# Design review: a minibinder for a DjlA N-terminal domain-containing protein

The starting design is an 88-residue helical minibinder that rests its first two helices against the target, a co-chaperone DjlA N-terminal domain-containing protein from Alphaproteobacteria.

Target sequence: MFDAIMKFIGELGEDEPRREAFADSDYRLAAAALLVHTAAIDGEISDVERARLHDLIMQRFKLDDESADKLIARAEEVDERAVDLYHFTTRLNRALDDTQRARVVEMMWQVVFADGAVTEFEDNLIWRAADLLNVSREERIALRTRVAGQQVSEG

Starting design: SARQEARRKYLPYLRKMQPKIFAKAARFFAAGGKGPGAEEDLPILLHATAAKIDDFRLLLPKVRPEDKPEIRRMIAALEELLGRLRAQ

Modelled complex:
Amino acid sequence: MFDAIMKFIGELGEDEPRREAFADSDYRLAAAALLVHTAAIDGEISDVERARLHDLIMQRFKLDDESADKLIARAEEVDERAVDLYHFTTRLNRALDDTQRARVVEMMWQVVFADGAVTEFEDNLIWRAADLLNVSREERIALRTRVAGQQVSEG
Amino acid sequence: SARQEARRKYLPYLRKMQPKIFAKAARFFAAGGKGPGAEEDLPILLHATAAKIDDFRLLLPKVRPEDKPEIRRMIAALEELLGRLRAQ
Repeated sequence: MFDAIMKFIGELGEDEPRREAFADSDYRLAAAALLVHTAAIDGEISDVERARLHDLIMQRFKLDDESADKLIARAEEVDERAVDLYHFTTRLNRALDDTQRARVVEMMWQVVFADGAVTEFEDNLIWRAADLLNVSREERIALRTRVAGQQVSEG
Repeated sequence: SARQEARRKYLPYLRKMQPKIFAKAARFFAAGGKGPGAEEDLPILLHATAAKIDDFRLLLPKVRPEDKPEIRRMIAALEELLGRLRAQ
């Protein structure tokens, strides 16, 4: 009995962060919601944008394929109800330091550069998110430039 | 072009978002603007309303002439809402 419970708790330990960590207060959910919102600003998220988003979430949050899928699905639900980014950035400001917040802004650029070009709407959205996340103007420019260069170099 | 097509899709997104903002604002005002949770809601509404005004202004020169009156009405309604929120 105890051993079976401990095994079950161990499995939940790997998946428990998904369920509890994907609650409305989870910073990973707020970050994923920002990324989903960014990818979907001009309509539904495309397969290309979804694949890039999925890869970034796996890499950055160290999640396996299934956990990343669940996080993204949850983020889509949360974003559908949202009226603005403010709620998500507030949660990130409470949970993350300056370096980590800059990393979130970098990820937003990485998603929108996935198909090679950034629209005025995506630029405006990411700039506003960076402002709410207290990322300096100089750092926003540097991050955008670096990500744009990474897109060329990785080709 | 892909950029022009992306811009055409942005109007449906904004049409979807505007009723959500007004519904949340209606609930906020019905609660008197001071109930539990209302303190968090006011900054959300202020940011959402201001952001959508900016978004519609960015879109306005990029749509067909027949769509412009709708966008102007949306901006005017959001500006009126913003004024009411700021008076809280």

On binder helix 1, Y10 lies against target I41 and F121, while Y13 touches target I41 and hydrogen-bonds to target H37. Further along, binder K16 forms a salt bridge with target E80, and binder K20 hydrogen-bonds to that residue's backbone. Binder M17, I21 and K24 gather around V83 in a target loop.

Helix 2 meets target Y86 through binder P43, I44 and H47. It passes target V83, D84 and R128 with the small side chains of binder A48 and A51, then reaches target E120 and F121 with the group of binder L58, L59 and K62.

All structures and binding outcomes here are computed predictions, and none has been measured. Each candidate carries mutations in the binder and is compared with its parent, the best design up to that point.

## 1. H47→Y and M74→R

Binder H47, on helix 2, lies against target Y86, while M74, on helix 3, has no lasting contact with the target. Relative to the parent, the pair makes the predicted interaction neither clearly stronger nor weaker, and it is not kept.

Y47 still touches target Y86 and also reaches D84, R128 and L132, while binder R74 stays out of the interface. Binder M17 gains contact with target H37, and binder K52 pairs with target D84, but the salt bridge from binder K16 to target E80 is lost. Position 47 appears to have room for a larger ring, although the added contacts bring no net benefit.

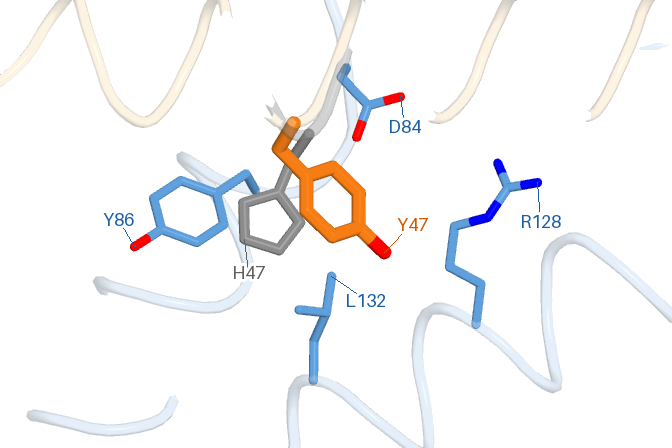
H47→Y beside target D84, Y86, R128 and L132, with the old side chain in gray, the new one in orange and target residues in blue. Only one of the repeated predictions is pictured each time, with dashes for its possible hydrogen bonds; the discussion ignores those that don't recur across predictions.

## 2. Q4→R and A51→R

Binder Q4, early in helix 1, makes no consistent target contact, and A51, on helix 2, sits against target R128. Carrying both arginines, the binder is predicted to be severely impaired in binding, so the parent stays.

The candidate cannot be placed reliably on the target, so its contacts are unknown. A long, positive side chain at position 51 would plausibly crowd and repel target R128, though its effect cannot be separated from that of Q4→R.

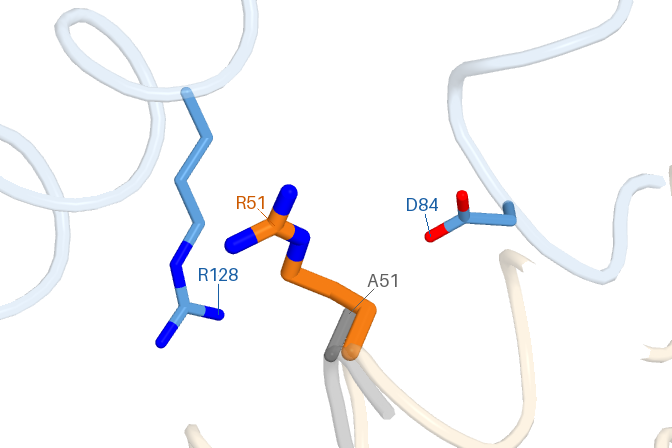
A51→R with target D84 and R128.

## 3. I44→Q

Binder I44, on helix 2, touches target Y86 and H87. The modelled interface after I44→Q is about as stable as before, and the parent is retained.

Q44 keeps the contact with target Y86 but not with H87. Binder H47 picks up target L132, while binder I21 loses its hold on target V83. This site seems to tolerate a polar side chain, perhaps because glutamine's methylene groups can still rest on the tyrosine ring.

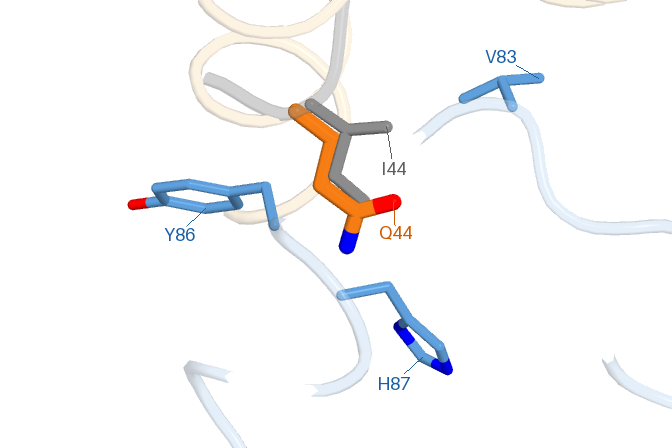
I44→Q with target V83, Y86 and H87.

## 4. L58→V

Binder L58, late in helix 2, rests on target E120 and F121. If the binder acquires L58→V, the complex is expected to be less stable, so leucine stays.

V58 only grazes those target residues, and the contact between binder I21 and target V83 drops away. Valine is shorter and branches next to the backbone, so it probably fails to span the gap. Its lower preference for helices may add to the cost.

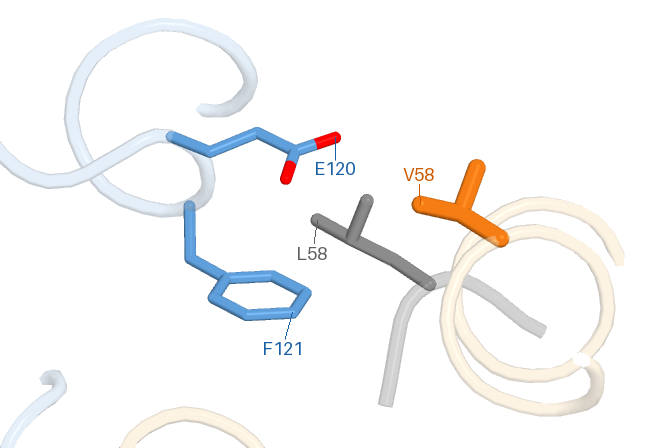
L58→V with target E120 and F121.

## 5. H47→N and A48→N

On helix 2, binder H47 touches target Y86, and its neighbour A48 fits against target V83 and D84. In predicted binding, this candidate is a large regression from the parent and is set aside.

No dependable bound arrangement emerges. Asparagine could remove useful ring packing at position 47, overfill the space at position 48, or weaken the helix at either site. The paired mutations leave these possibilities unresolved.

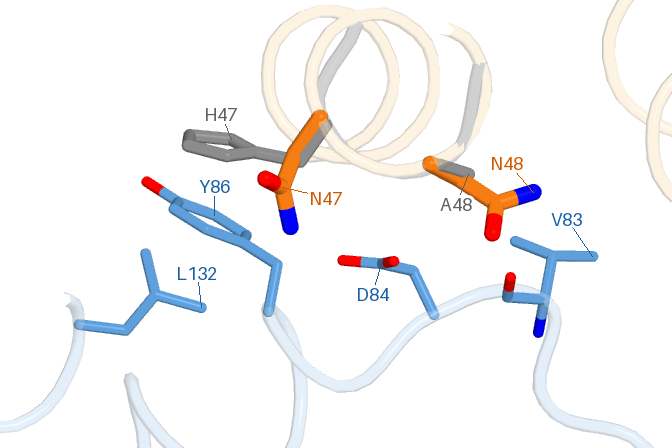
H47→N and A48→N, laid onto the parent's pose, with target V83, D84, Y86 and L132.

## 6. L58→F

Binder L58, which contacts target E120 and F121 from helix 2, is replaced with an aromatic residue. Relative to the parent, L58→F makes the predicted interaction stronger, and this candidate becomes the parent.

F58 keeps both contacts and extends to target N124. Elsewhere, binder A6 settles against target T119, binder M17 against target H37 and binder K62 against target E120, while binder I21 loosens from target V83. Taken with the valine result, this suggests that position 58 rewards reach and nonpolar surface, with a ring well suited to lie beside target F121.

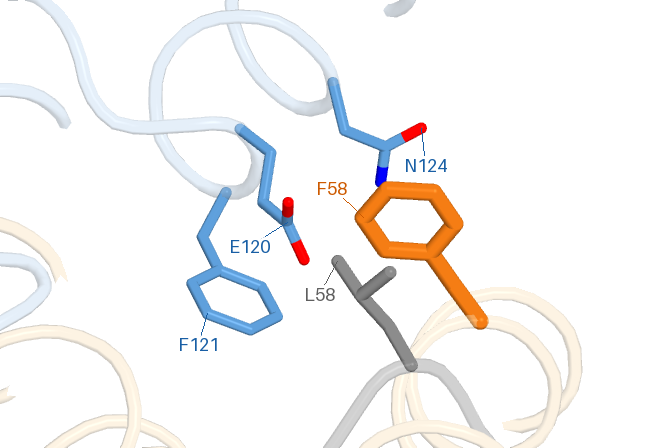
L58→F with target E120, F121 and N124.

## 7. A6→L

In the new parent, binder A6 on helix 1 sits against target T119. The modelled interface after A6→L is much less stable, and the mutation is dropped.

L6 loses that contact and merely brushes target F121. Helix 2 is affected too: binder F58 leaves target N124, and binder K62 no longer lies against target E120 and F121. A likely explanation is that leucine is too bulky here and levers this end of the binder out of position.

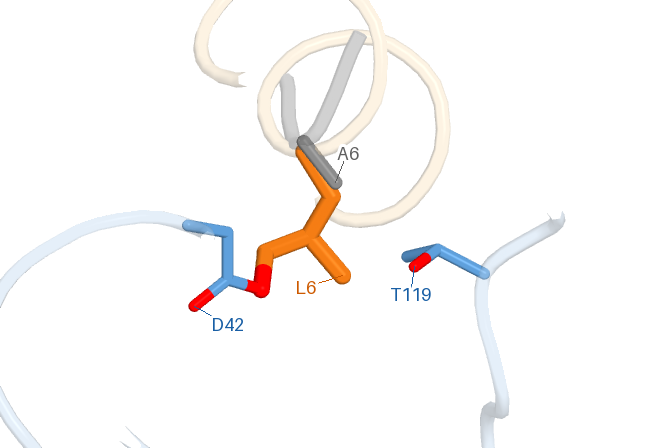
A6→L with target D42 and T119.

## 8. I21→Q and D55→Q

Binder I21, on helix 1, has only a glancing contact with target V83, while binder D55, on helix 2, forms a salt bridge with target R128. With both glutamines, the complex is expected to be far less stable, and neither is carried forward.

The binder's placement is too uncertain for contacts to be read. Removing the negative charge opposite target R128 is a plausible cause, but the loss of a hydrophobic side chain at position 21 may also contribute.

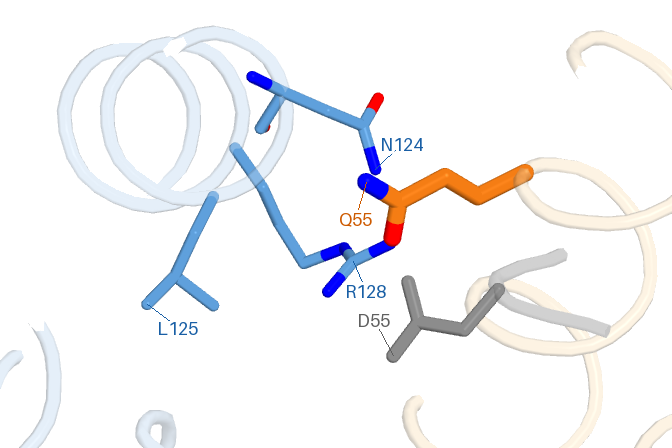
D55→Q, laid onto the parent's pose, with target N124, L125 and R128.

## 9. K16→L and H47→N

Binder K16, on helix 1, pairs with target E80, and binder H47, on helix 2, leans on target Y86. The two mutations amount to a large step back in predicted binding, so the parent stands.

Again no trustworthy pose is found. Leucine cannot make the salt bridge, and asparagine lacks histidine's ring. Both candidates containing H47→N fare badly while the one with tyrosine holds level, which hints that a ring matters here, although none of them changes position 47 alone.

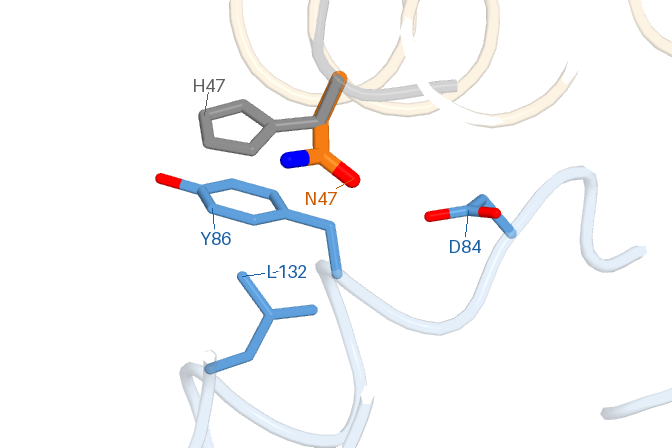
H47→N with target D84, Y86 and L132.

## 10. R7→W and K20→Y

Both positions are on helix 1. Binder R7 forms a salt bridge with target E120 and touches F121, and binder K20 hydrogen-bonds to the backbone of target E80. Compared with the parent, the pair makes the predicted interaction much weaker and is discarded.

W7 stays against target F121 without the salt bridge, and Y20 gives up the hydrogen bond for a faint contact with target V83. Binder H47 gains target L132. Each mutation removes a positive charge near acidic target residues, which aromatic bulk probably cannot replace, but their shares of the loss are unknown.

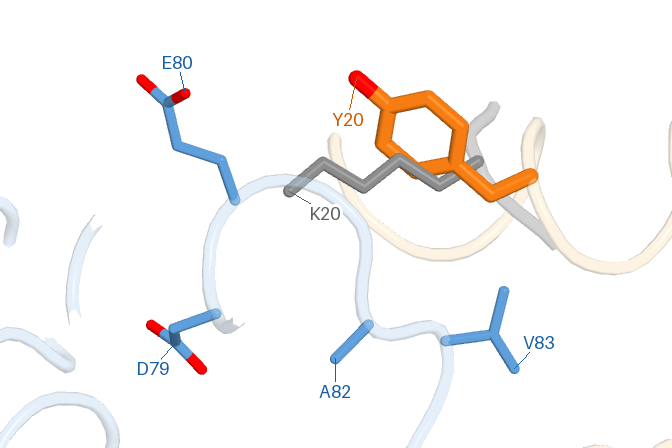
K20→Y with target D79, E80, A82 and V83.

## 11. Y10→W

Binder Y10, on helix 1, spans target I41 and F121. Carrying Y10→W, the binder is impaired in predicted binding, and tyrosine is retained.

W10 touches target E120 and F121 but leaves I41. Binder K9 and K52 gain salt bridges to target D42 and D84 respectively, and binder Y13 reaches target F121. However, binder R7 and F58 lose target F121, and binder A6 loses target T119. The larger ring seems to disturb the fit around target F121 by more than the new salt bridges repay.

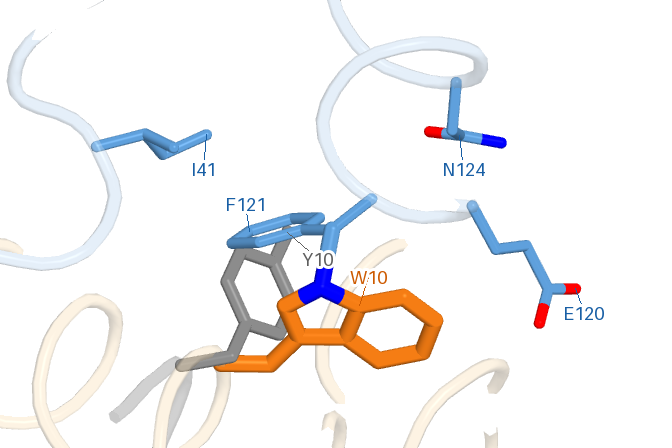
Y10→W with target I41, E120, F121 and N124.

## 12. E79→Q

Binder E79 lies on helix 3 and has no persistent contact with the target. After E79→Q, the interface is predicted to be about as stable as before, and the parent is unchanged.

Q79 also stays clear of the target. Removing this charge probably matters little because it lies away from the binding face.

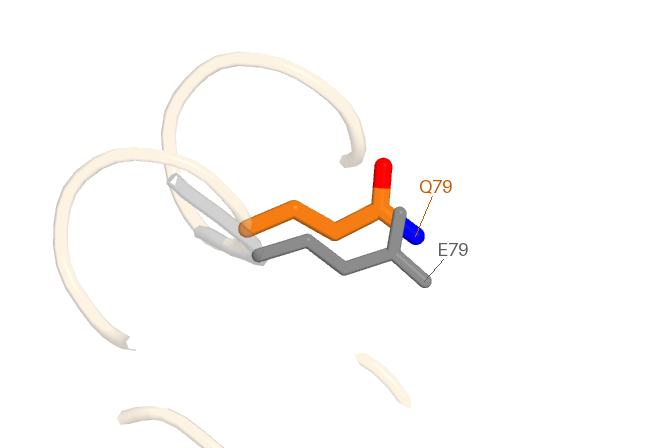
Binder mutation E79→Q, with no target residue close enough to be drawn.

## 13. P19→R and P43→E

Binder P19, on helix 1, does not engage the target steadily, while P43, on helix 2, rests against target Y86. With both mutations, the complex is expected to be much more stable. This candidate, which also carries F58, becomes the parent.

E43 keeps the packing against target Y86 and adds a hydrogen bond to it. R19 makes no regular target contact, but its binder neighbour K20 gains a hydrogen bond to the backbone of target D79. Proline cannot donate a helical backbone hydrogen bond, so replacing it may also help either helix take a better shape. Neither mutation can be credited alone.

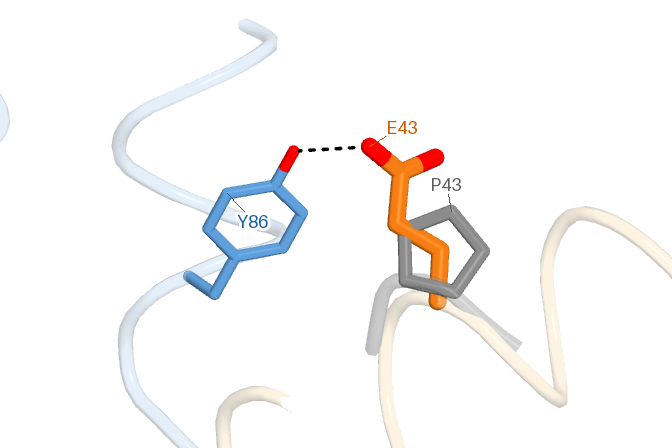
P43→E with target Y86.

## 14. D55→N

In this parent, binder D55 on helix 2 hydrogen-bonds to target N124 and forms a salt bridge with target R128. D55→N is a large regression in computed binding, so aspartate stays.

N55 preserves the hydrogen bond but loses the salt bridge. Binder A51 also comes away from target R128, and binder F58 and K62 from target F121. Because asparagine is nearly the same size as aspartate, the result points to the charge as an anchor for helix 2. That reading also fits the candidate containing D55→Q.

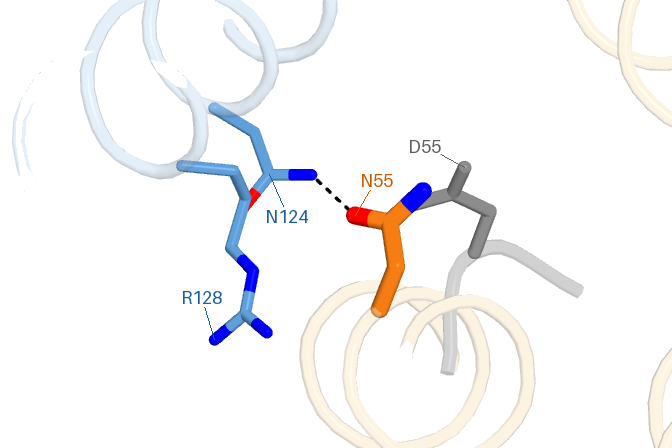
D55→N with target N124 and R128.

## 15. K9→A and M17→V

On helix 1, binder K9 lies against target D42, and binder M17 touches target H37 and V83. Relative to the parent, these mutations weaken the predicted interaction and are not adopted.

A9 still contacts target D42, whereas V17 loses target H37 and scarcely reaches V83. The shorter side chain at position 17 may leave a gap, but removing a positive charge beside target D42 could matter as well.

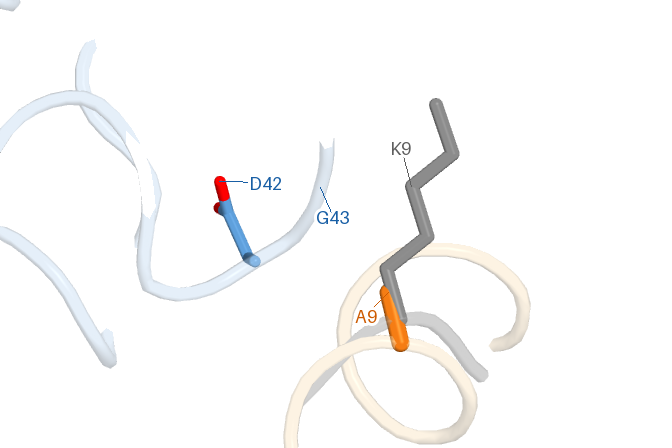
K9→A with target D42 and G43.

## 16. Y13→V

Binder Y13, on helix 1, lies against target H37 and I41 and hydrogen-bonds to the histidine. Carrying Y13→V, the binder is predicted to bind less well, and the parent is kept.

V13 touches target D42 instead. Binder K20 and I21 gain contacts with target R81 and V83 respectively, while binder D55 loses its hydrogen bond to target N124. Tyrosine probably suits this site because it offers both a broad ring and a hydroxyl, and valine supplies neither.

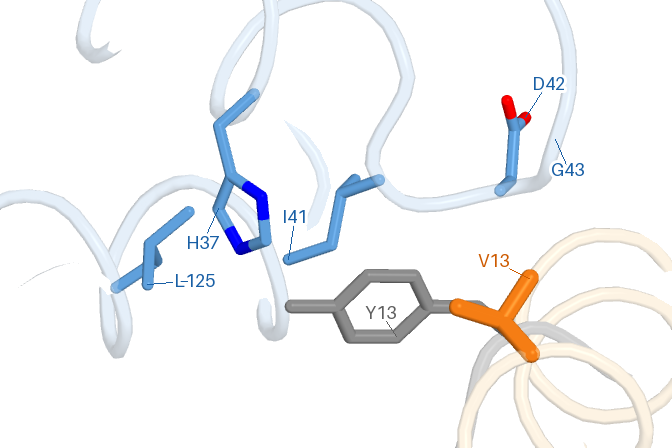
Y13→V with target H37, I41, D42, G43 and L125.

## The best design and what the target wants

The best design overall is candidate 13, which carries P19→R, P43→E and L58→F. It is predicted to bind far better than the starting design, and its interface is modelled with confidence.

Final design: SARQEARRKYLPYLRKMQRKIFAKAARFFAAGGKGPGAEEDLEILLHATAAKIDDFRFLLPKVRPEDKPEIRRMIAALEELLGRLRAQ

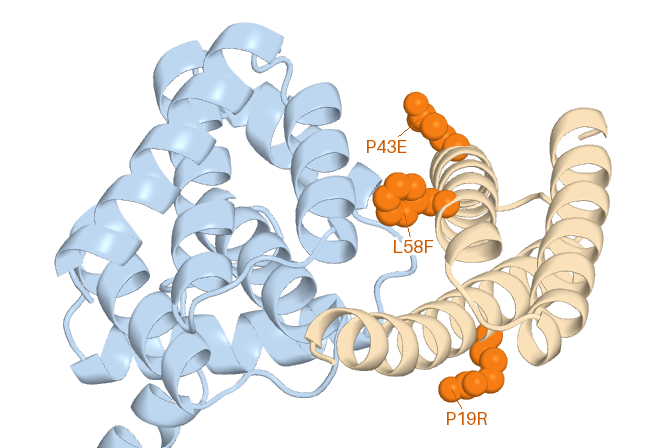
The whole final complex, with the target in pale blue, the binder in pale orange and the side chains that differ from the start as orange spheres.

On binder helix 2, the predictions favor a negative charge at position 55, opposite target R128, and phenylalanine at position 58, against target E120, F121 and N124. On helix 1, they favor a small residue at position 6, tyrosine at 10 to span target I41 and F121, and tyrosine at 13 to engage target H37. Single mutations support each of these choices.

Paired mutations give less certain guidance. They favor keeping the binder's positive R7, K9, K16 and K20 near acidic parts of the target, a long nonpolar side chain at 17, a ring at 47 and alanines at 48 and 51. They also favor R19 and E43 together in place of the prolines, with the glutamate hydrogen-bonding to target Y86.

The predictions argue against neutralizing binder D55, enlarging positions 6 or 10, or shortening 13 or 58 to valine, and more tentatively against placing arginine opposite target R128. The helix 3 mutations tried and glutamine at 44 show no predicted benefit. New contacts elsewhere seem a poor trade for disturbing the fit around target F121.